The target was a MerR family transcriptional regulator from Geoglobus acetivorans, or possibly one domain of it: MSTNDKRREYYSISELAEELDVSTRTIRYYEEIGLLNPQRTPGNHRIFTKRDRARLKLILRGKRLGFTLEEIKQILDMYDVSEPEQIRFTLKLAHEKLREIEDKLEDLKIMKAELEDLIERLNERLTALEGQTQKRNSVKA

The starting design was a minibinder of 67 residues: EDFLSEEEVEEFEEDLEDGKIDAPIALLFVLWFAPPKSAKSKKSKKIKKAFEKLKKKVYKYIKRKKQ

This is the structural model for those sequences.
């Protein structure tokens, strides 16, 4: 299904879920916690505007960058005259996430080295065990 | 796949002009979806150009809000 029609003004929950590769359950959860506020049709179905779609794209991007849903909500709710405050708040959070990522990268480097050492020790033990099996077979003969 | 296509960026620009999205949302979009600086492909150059156009328009709308 094509979701790239520029003239489309409204989206169903299924259309957004398909376009953005998320479950409808996820979209409903974001509504439940106040990240999205779609309107309802007279038939009581959710209807999403282009603004709602843009907010959903931003939510998913924030998750990709490591922000929690609460942090994303705080950023998105800083709507009005607080543009410098919104940028300063987001910058503070981004630096915190960057430090967290830098720490994880260091931990992963250590883990890689530990696993490499383990693999070496396991190979050495396996070789020793296979050599003992060969010696036992030679003595039997 | 993590980034928007050139067409998606242009659609967003039109939505801003038509008032279907507001400047605060558009500012976050520009900041959060900017293509990585390390990308050098011909495709990424077109996306970067589209983002610069959108960025200039967003900042123009924000400047008008202060007046």
């Amino acid at each position: 299904m094509s979701t790239n029609d520029k003239r489309r003004e409204y989206y169903s929950i299924s259309e957004l879920a398909e376009e953005l590769d998320v479950s409808t359950r996820t979209i409903r959860y974001y509504e439940e916690i106040g990240l999205l506020n779609p309107q309802r049709t007279p038939g009581n179905h959710r209807i999403f505007t282009k603004r709602d779609r843009a907010r959903l794209k931003l939510i998913l991007r924030g998750k990709r960058l490591g922000f929690t849903l609460e942090e994303i909500k705080q950023i998105l709710d800083m709507y009005d005259v607080s543009e410098p405050e919104q940028i300063r708040f987001t910058l503070k959070l981004a630096h915190e996430k960057l430090r967290e990522i830098e720490d994880k990268l260091e931990d992963l480097k250590i883990m890689k080295a530990e696993l490499e050492d383990l693999i070496e020790r396991l190979n050495e033990r396996l070789t020793a065990l296979e050599g003992q099996t060969q010696k036992r077979n030679s003595v039997k003969a | 796949e993590d980034f928007l296509s050139e067409e998606e960026v242009e659609e967003f620009e039109e939505d801003l002009e038509d008032g279907k999205i507001d400047a605060p949302i558009a500012l976050l979009f520009v900041l959060w979806f900017a293509p990585p600086k390390s990308a050098k492909s011909k495709k990424s150059k077109k996306i970067k150009k589209a983002f610069e156009k959108l960025k200039k328009k967003v900042y123009k709308y924000i400047k008008r809000k202060k007046q």

The site centred on a helical stretch of the target from K50 to L65, where lysines and arginines surround A54, L58 and G62. Beside it lay I75 and a loop bearing Y79 and V81. The starting binder set its second helix against this surface, including I25, L28, W32 and F33, while its acidic D2, E11, D15 and D22 formed salt bridges with the target's basic residues. Every structure and binding outcome described here was a computational prediction, and none came from an assay. Each trial was built on the incumbent, the best design up to that point, and compared with it.

Trial 1 changed P to S at position 24 and was predicted to be neutral. The proline, in the binder's second helix, had rested against target Y79, whereas the serine found no lasting partner. Elsewhere, binder I21 picked up target K50 and binder W32 picked up target L65. The proline's contact therefore seemed dispensable, or easily compensated. The starting design remained the incumbent.

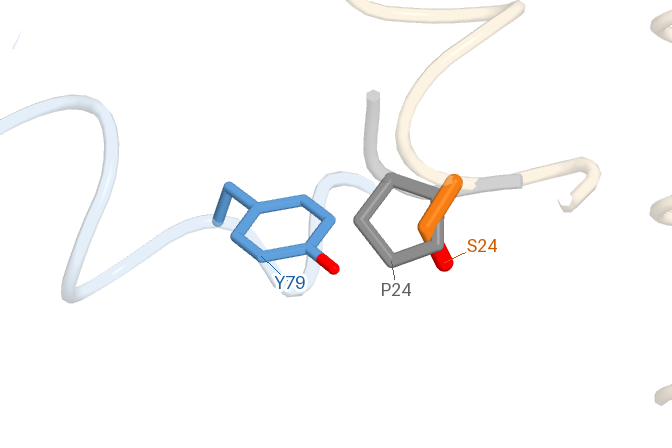
P to S at position 24 beside target Y79, with the old side chain in gray, the new one in orange and target residues in blue. These views use one predicted model apiece and draw its polar contacts as dashes; the text goes by what most predictions agree on, which may be fewer bonds.

Trial 2 combined E to M at position 1 with I to Q at position 25, and the modelled interaction stayed about as strong. The terminal glutamate had made no stable contact, but the methionine lay against target K57, L60 and R61, with a backbone hydrogen bond to R61. In the second helix, the glutamine gave up the isoleucine's contact with target L58, instead touching A54 and hydrogen bonding to the backbone of R51. A gain at one position may have offset a loss at the other, though the pair could not show this. Neither mutation was kept.

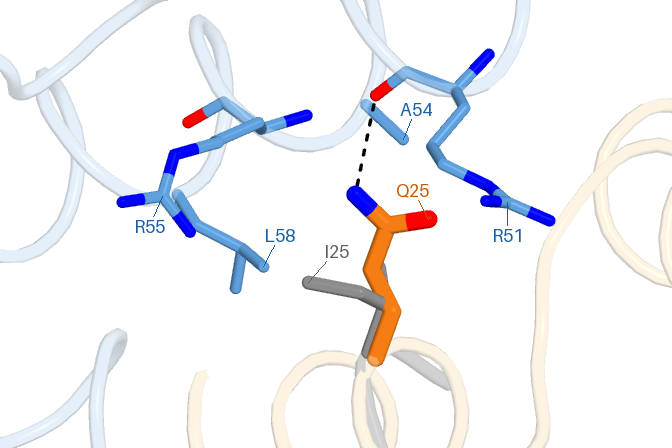
I to Q at position 25, with target R51, A54, R55 and L58.

Trial 3, K to R at position 66, left predicted binding essentially unchanged. Neither side chain, near the binder's C terminus, held a contact with the target, and the exchange preserved the positive charge. It was not carried forward.

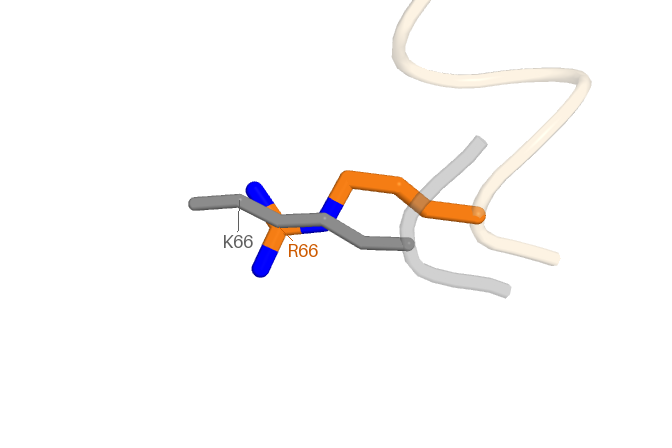
K to R at position 66, with no target residue near enough to be drawn.

Trial 4 paired E to W at position 10 with L to S at position 28, and the variant was about as likely to bind, by the model. In the first helix, E10 had only grazed target K6, and the tryptophan found nothing to settle against. In the second, the serine still met target L58 but lost the leucine's contact with Q86. New packing of binder D22, I25 and L27 against target R51, R55 and Y79, respectively, may have made up for the smaller side chain. The incumbent stood.

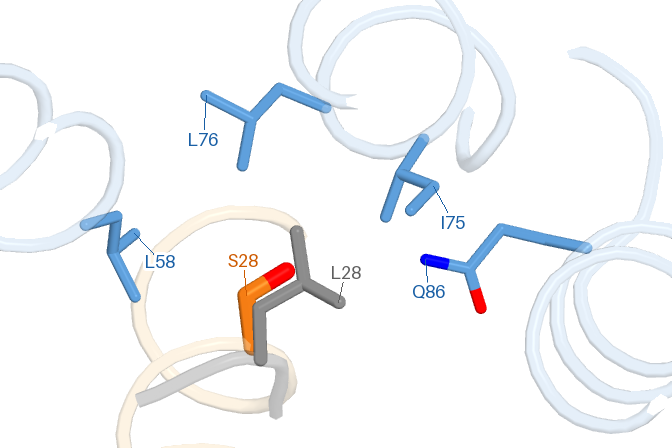
L to S at position 28, with target L58, I75, L76 and Q86.

Trial 5 changed E to D at position 8, with no appreciable effect on the modelled interaction. This first-helix glutamate had sat near the like charge of target E19, and the shorter aspartate did not. Binder D2, however, lost its salt bridge with target R64, so any relief from repulsion may have been cancelled. The mutation was set aside.

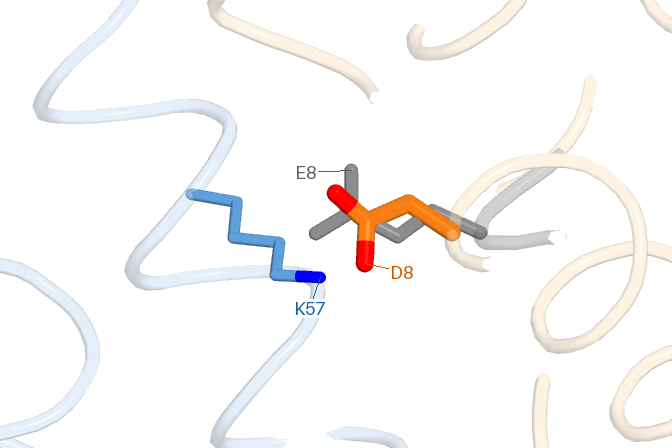
E to D at position 8, with target K57.

Trial 6 introduced E to S at position 7 and D to L at position 22, which together were predicted to impair binding severely. The variant could not be placed on the target with confidence, so its contacts were unknown. In the incumbent, E7 of the first helix merely brushed target K6, while D22, in the loop before the second helix, formed a salt bridge with target R51. That made D22 the likelier cause, although this trial could not separate the two. Both mutations were discarded.

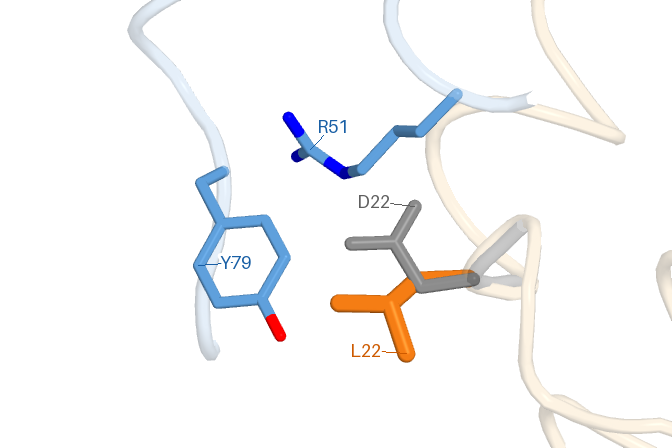
D to L at position 22, with the variant laid onto the incumbent's pose near target R51 and Y79.

Trial 7, E to Y at position 7, was predicted to be neutral. The tyrosine made only glancing contact with target K6, as the glutamate had. Since an aromatic ring could replace a charge here, the position appeared to lie at the margin of the interface. The incumbent was retained.

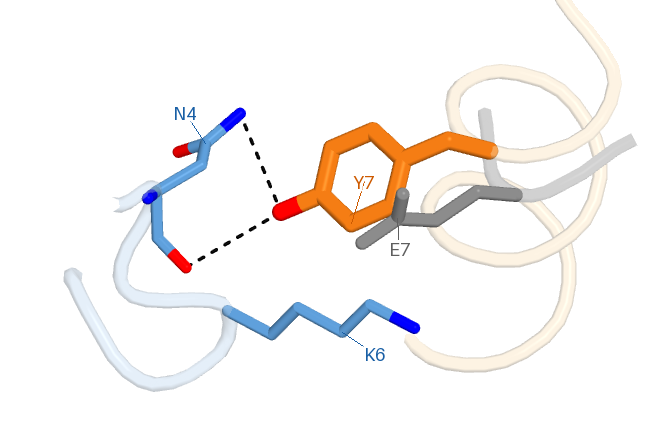
E to Y at position 7, with target N4 and K6.

Trial 8 made D to L at position 22 on its own, and the variant was far less likely to bind, by the model. Again no reliable binding pose emerged, so this mutation was sufficient to account for the result of trial 6. Leucine cannot pair with the charge of target R51, and losing that salt bridge was the simplest explanation. Aspartate also often caps the start of a helix, so the binder's own shape may have suffered too. D22 stayed.

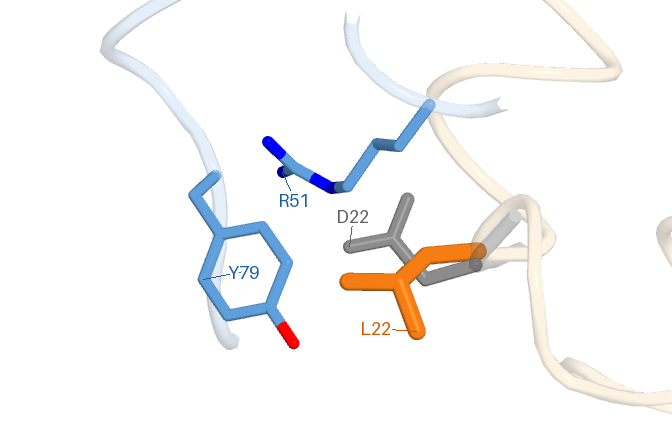
D to L at position 22, with the single mutant superimposed on the incumbent's pose beside target R51 and Y79.

Trial 9 combined E to A at position 7 with E to D at position 10, and was expected to bind about as well as the incumbent. The alanine still skimmed target K6, while the aspartate lost the glutamate's faint contact with it. This part of the first helix again seemed to contribute little, and neither mutation was adopted.

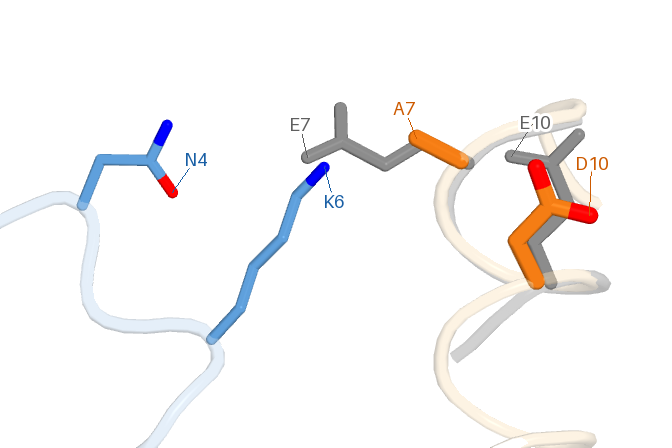
E to A at position 7 and E to D at position 10, with target N4 and K6.

Trial 10 joined E to Y at position 10 with I to D at position 25, and the modelled interaction got weaker. The tyrosine had no persistent partner. The aspartate formed salt bridges with target R51 and R55 and lay against R55 and L58, but binder W32 lost its contact with target L58. Because other substitutions at position 10 had been tolerated, suspicion fell on the aspartate, without proof. A charge beside L58 may have cost more in lost water and disturbed packing than its salt bridges returned. The pair was dropped.

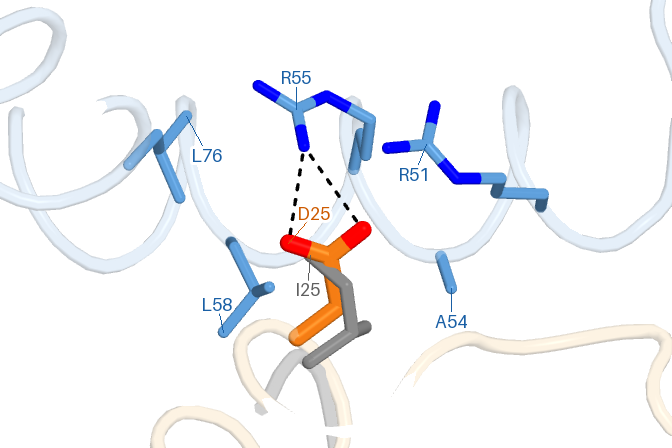
I to D at position 25, with target R51, A54, R55, L58 and L76.

Trial 11 made E to K at position 11 and L to A at position 27, a combination predicted to be strongly deleterious. The variant had no dependable pose. In the incumbent's first helix, E11 touched target K6 and formed salt bridges with K50 and R53, so a lysine there would have faced positive charges. In the second helix, L27 lay against target E83, which alanine might not reach. Charge reversal was the more plausible culprit, but it was not tested alone. The starting design was still the incumbent.

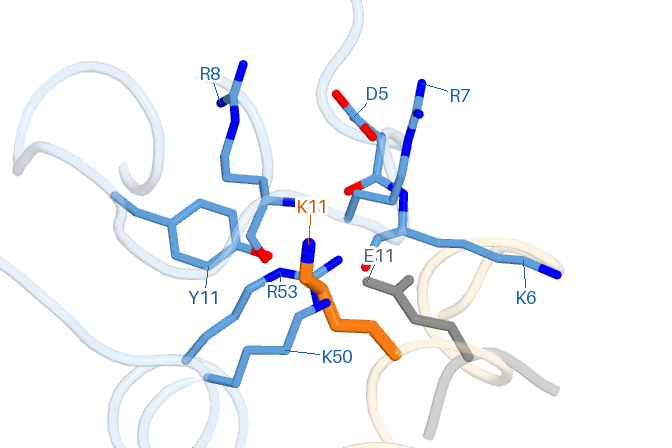
E to K at position 11, with the variant laid onto the incumbent's pose among target residues including K6, K50 and R53.

Trial 12 combined E to M at position 1 with A to P at position 23, and the variant was expected to be a stronger binder. Where the glutamate had been unengaged, the methionine packed against target K57 and L60, and its backbone hydrogen bonded to the L60 backbone and to R61. Its flexible, nonpolar side chain suited a leucine and the aliphatic stem of a lysine. Neither residue at position 23 held a steady contact, but proline often fits the first turn of a helix and may have stiffened it. Binder F3 and D22 also gained packing against target R61 and R51, respectively, while binder K20 stopped packing against target E9. Since M1 had brought no net gain in trial 2, neither mutation could take sole credit. The double mutant became the incumbent.

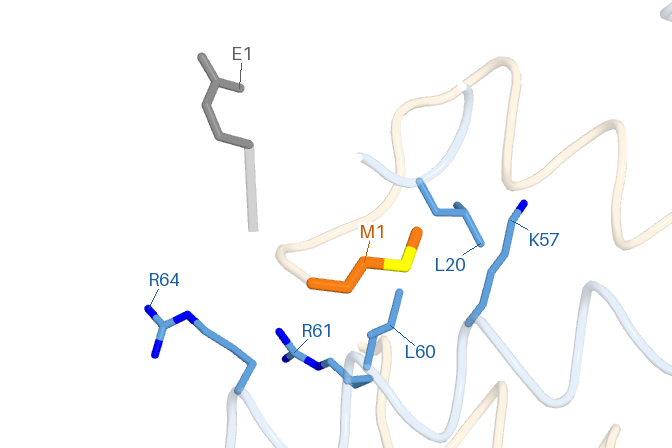
E to M at position 1, with the old binder laid onto the new pose near target L20, K57, L60, R61 and R64.

Trial 13 changed I to F at position 25 and was predicted to impair binding. The isoleucine now sat against target R51, R55 and L58. The phenylalanine kept these and added A54, while binder W32 gained packing on target L65 and F67. The contacts did not explain the decline, though the rigid ring may have fitted this space less comfortably. I25 was retained.

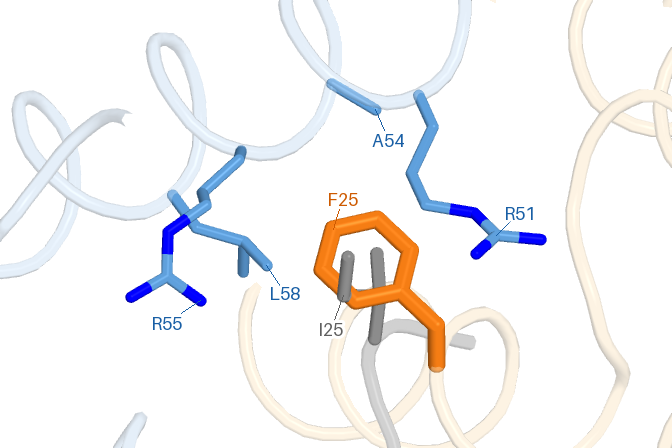
I to F at position 25, with target R51, A54, R55 and L58.

Trial 14 changed L to E at position 27, and the modelled interaction got stronger. The leucine had leaned on target E83, a poor partner for a nonpolar side chain. The glutamate instead hydrogen bonded to target Y79 and packed against Y79 and V81, probably benefiting from both its polar tip and its aliphatic stem. Binder D15 gained a salt bridge with target R53. On the other side of the ledger, binder E11 lost its bridge to target K50 and came near the like charge of E19, and binder F3 left target R61. This variant, carrying M1, P23 and E27, became the incumbent.

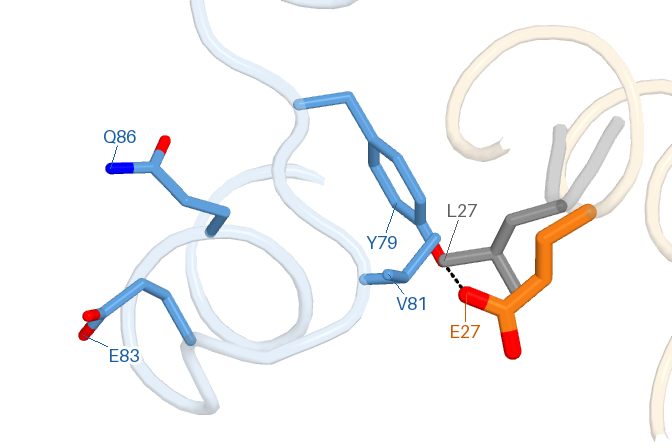
L to E at position 27, with target Y79, V81, E83 and Q86.

Trial 15, D to E at position 15, gave a variant expected to be a weaker binder. The aspartate, in the first helix, had formed salt bridges with both K50 and R53 of the target. The glutamate still touched K50 but paired only with R53, suggesting that the extra methylene misplaced the charge. Binder F29 gained a contact with target A54, while binder P23 lost one that it had acquired with target V81. The mutation was not kept.

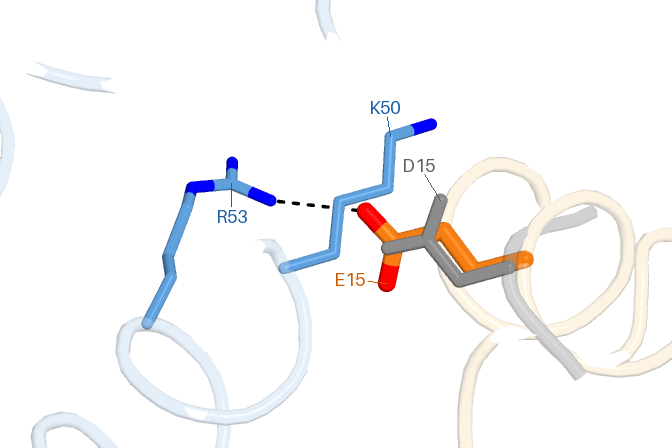
D to E at position 15, with target K50 and R53.

Trial 16 made W to E at position 32 and F to Q at position 33, and predicted binding became much weaker. No trustworthy pose remained. In the incumbent's second helix, W32 spread across target L58, R61, G62, L65 and I75, with a backbone hydrogen bond to R61, and F33 covered K57, L58 and R61. Glycine leaves room for a broad ring, and the surrounding leucines and isoleucine offer nonpolar surface. Smaller polar residues presumably could not fill that space, although the share of each mutation was unknown. Both aromatics stayed.

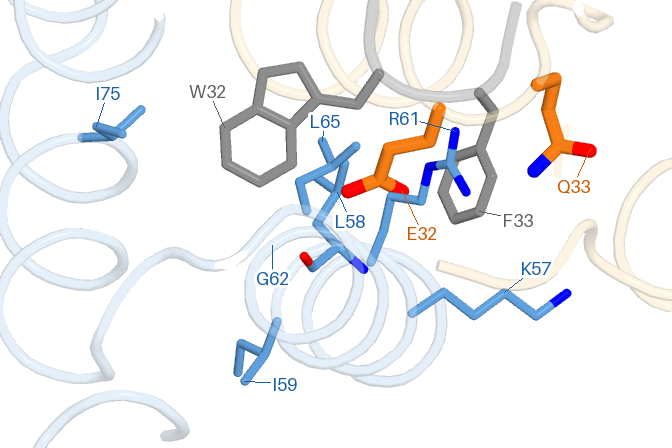
W to E at position 32 and F to Q at position 33, with the variant laid onto the incumbent's pose by target residues including L58, R61, G62, L65 and I75.

Trial 17 changed I to L at position 62, and the variant was less likely to bind, by the model. From the third helix, the isoleucine had reached target V81, and the leucine did not. Binder E27 also lost V81, and binder D15 lost its salt bridge with target R53, although binder E11 moved clear of target E19. The two side chains are equal in size, so the position of the branch probably mattered for the fit around V81. The incumbent held.

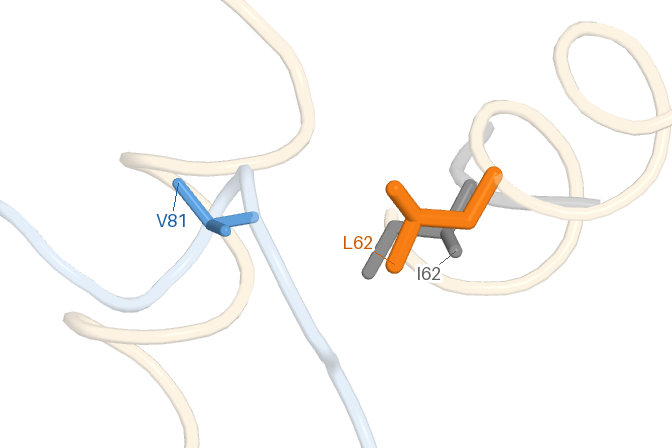
I to L at position 62, with target V81.

Trial 18, F to V at position 29, was predicted to be neutral. In the second helix, the valine kept the phenylalanine's contact with target L58 but not with K57. Binder E8 formed a salt bridge with K57 and replaced E11 near target E19, and binder F3 regained target R61. Binder D15 lost its bridge to target R53, and binder D22 its packing against target R51. A smaller nonpolar residue seemed adequate, but offered no reason to replace the incumbent.

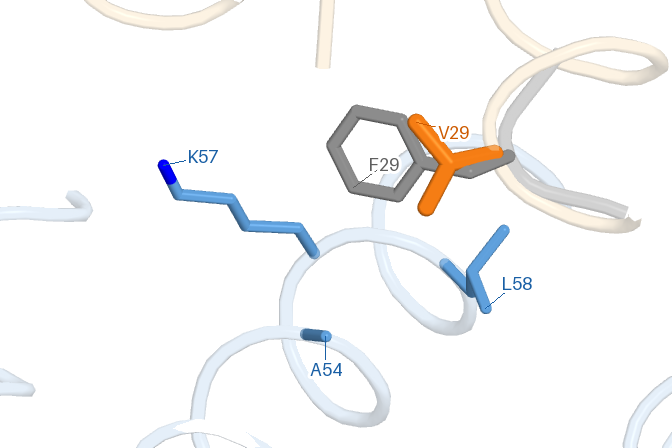
F to V at position 29, with target A54, K57 and L58.

Trial 19 changed K to I at position 20 and was predicted to be deleterious. In the loop between the first two helices, the lysine had formed a salt bridge with target E9 and packed against K50. The isoleucine preserved only the packing. Binder D15, D22 and E11 also lost the same interactions as in trial 18, where that had been tolerated, so the missing bridge to E9 was the likeliest cause. K20 was kept.

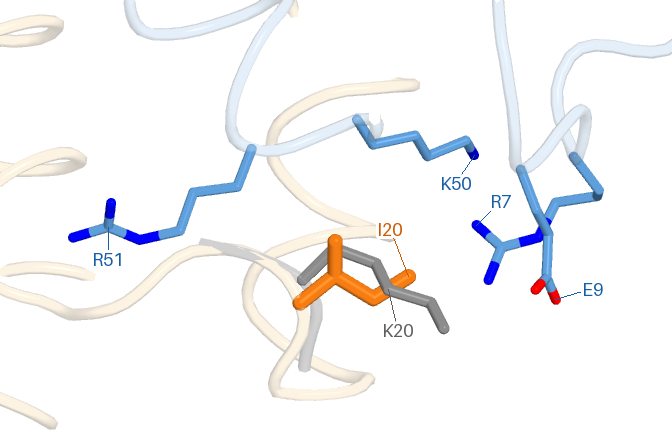
K to I at position 20, with target R7, E9, K50 and R51.

The best design overall was the one from trial 14, carrying E to M at position 1, A to P at position 23 and L to E at position 27. It was expected to be a far stronger binder than the starting design, and its interface was predicted with confidence. Its sequence was: MDFLSEEEVEEFEEDLEDGKIDPPIAELFVLWFAPPKSAKSKKSKKIKKAFEKLKKKVYKYIKRKKQ

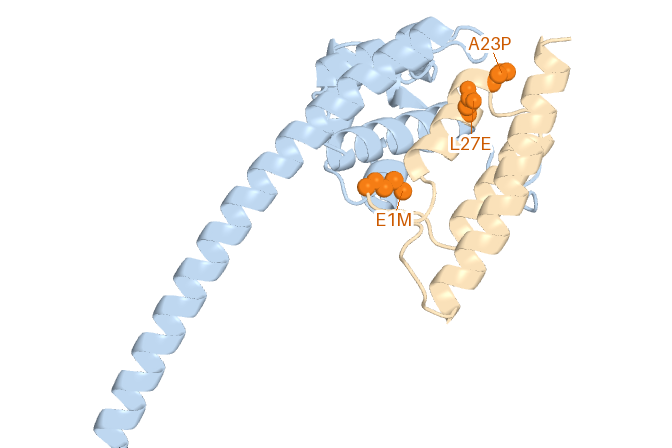
The final complex, with the target in pale blue, the binder in pale orange and the side chains that differ from the start as orange spheres.

For this target, the predictions favored a nonpolar centre ringed by well-placed charges. At the centre they favored the aromatic pair W32 and F33 over the target surface around L58, R61 and G62, with isoleucine at binder position 25 and room for smaller residues at 28 and 29. Around it they favored aspartate at 22 for target R51, aspartate at 15 and probably an acid at 11 for target K50 and R53, and lysine at 20 for target E9. Against the target loop bearing Y79 and V81, glutamate at 27 and isoleucine at 62 were preferred. Methionine at 1, beside target K57 and L60, was favored in combination with proline at 23, while the substitutions tried at 7, 8, 10, 24 and 66 appeared to matter little.

The predictions argued against making both aromatics polar, removing the charge at 20 or 22, lengthening the acid at 15 and placing a phenyl ring at 25. Less certainly, they disfavored an acid at 25 and a positive charge at 11. Extra contacts did not in themselves improve predicted binding, and even a conservative exchange could weaken it when the side chain no longer met its partner.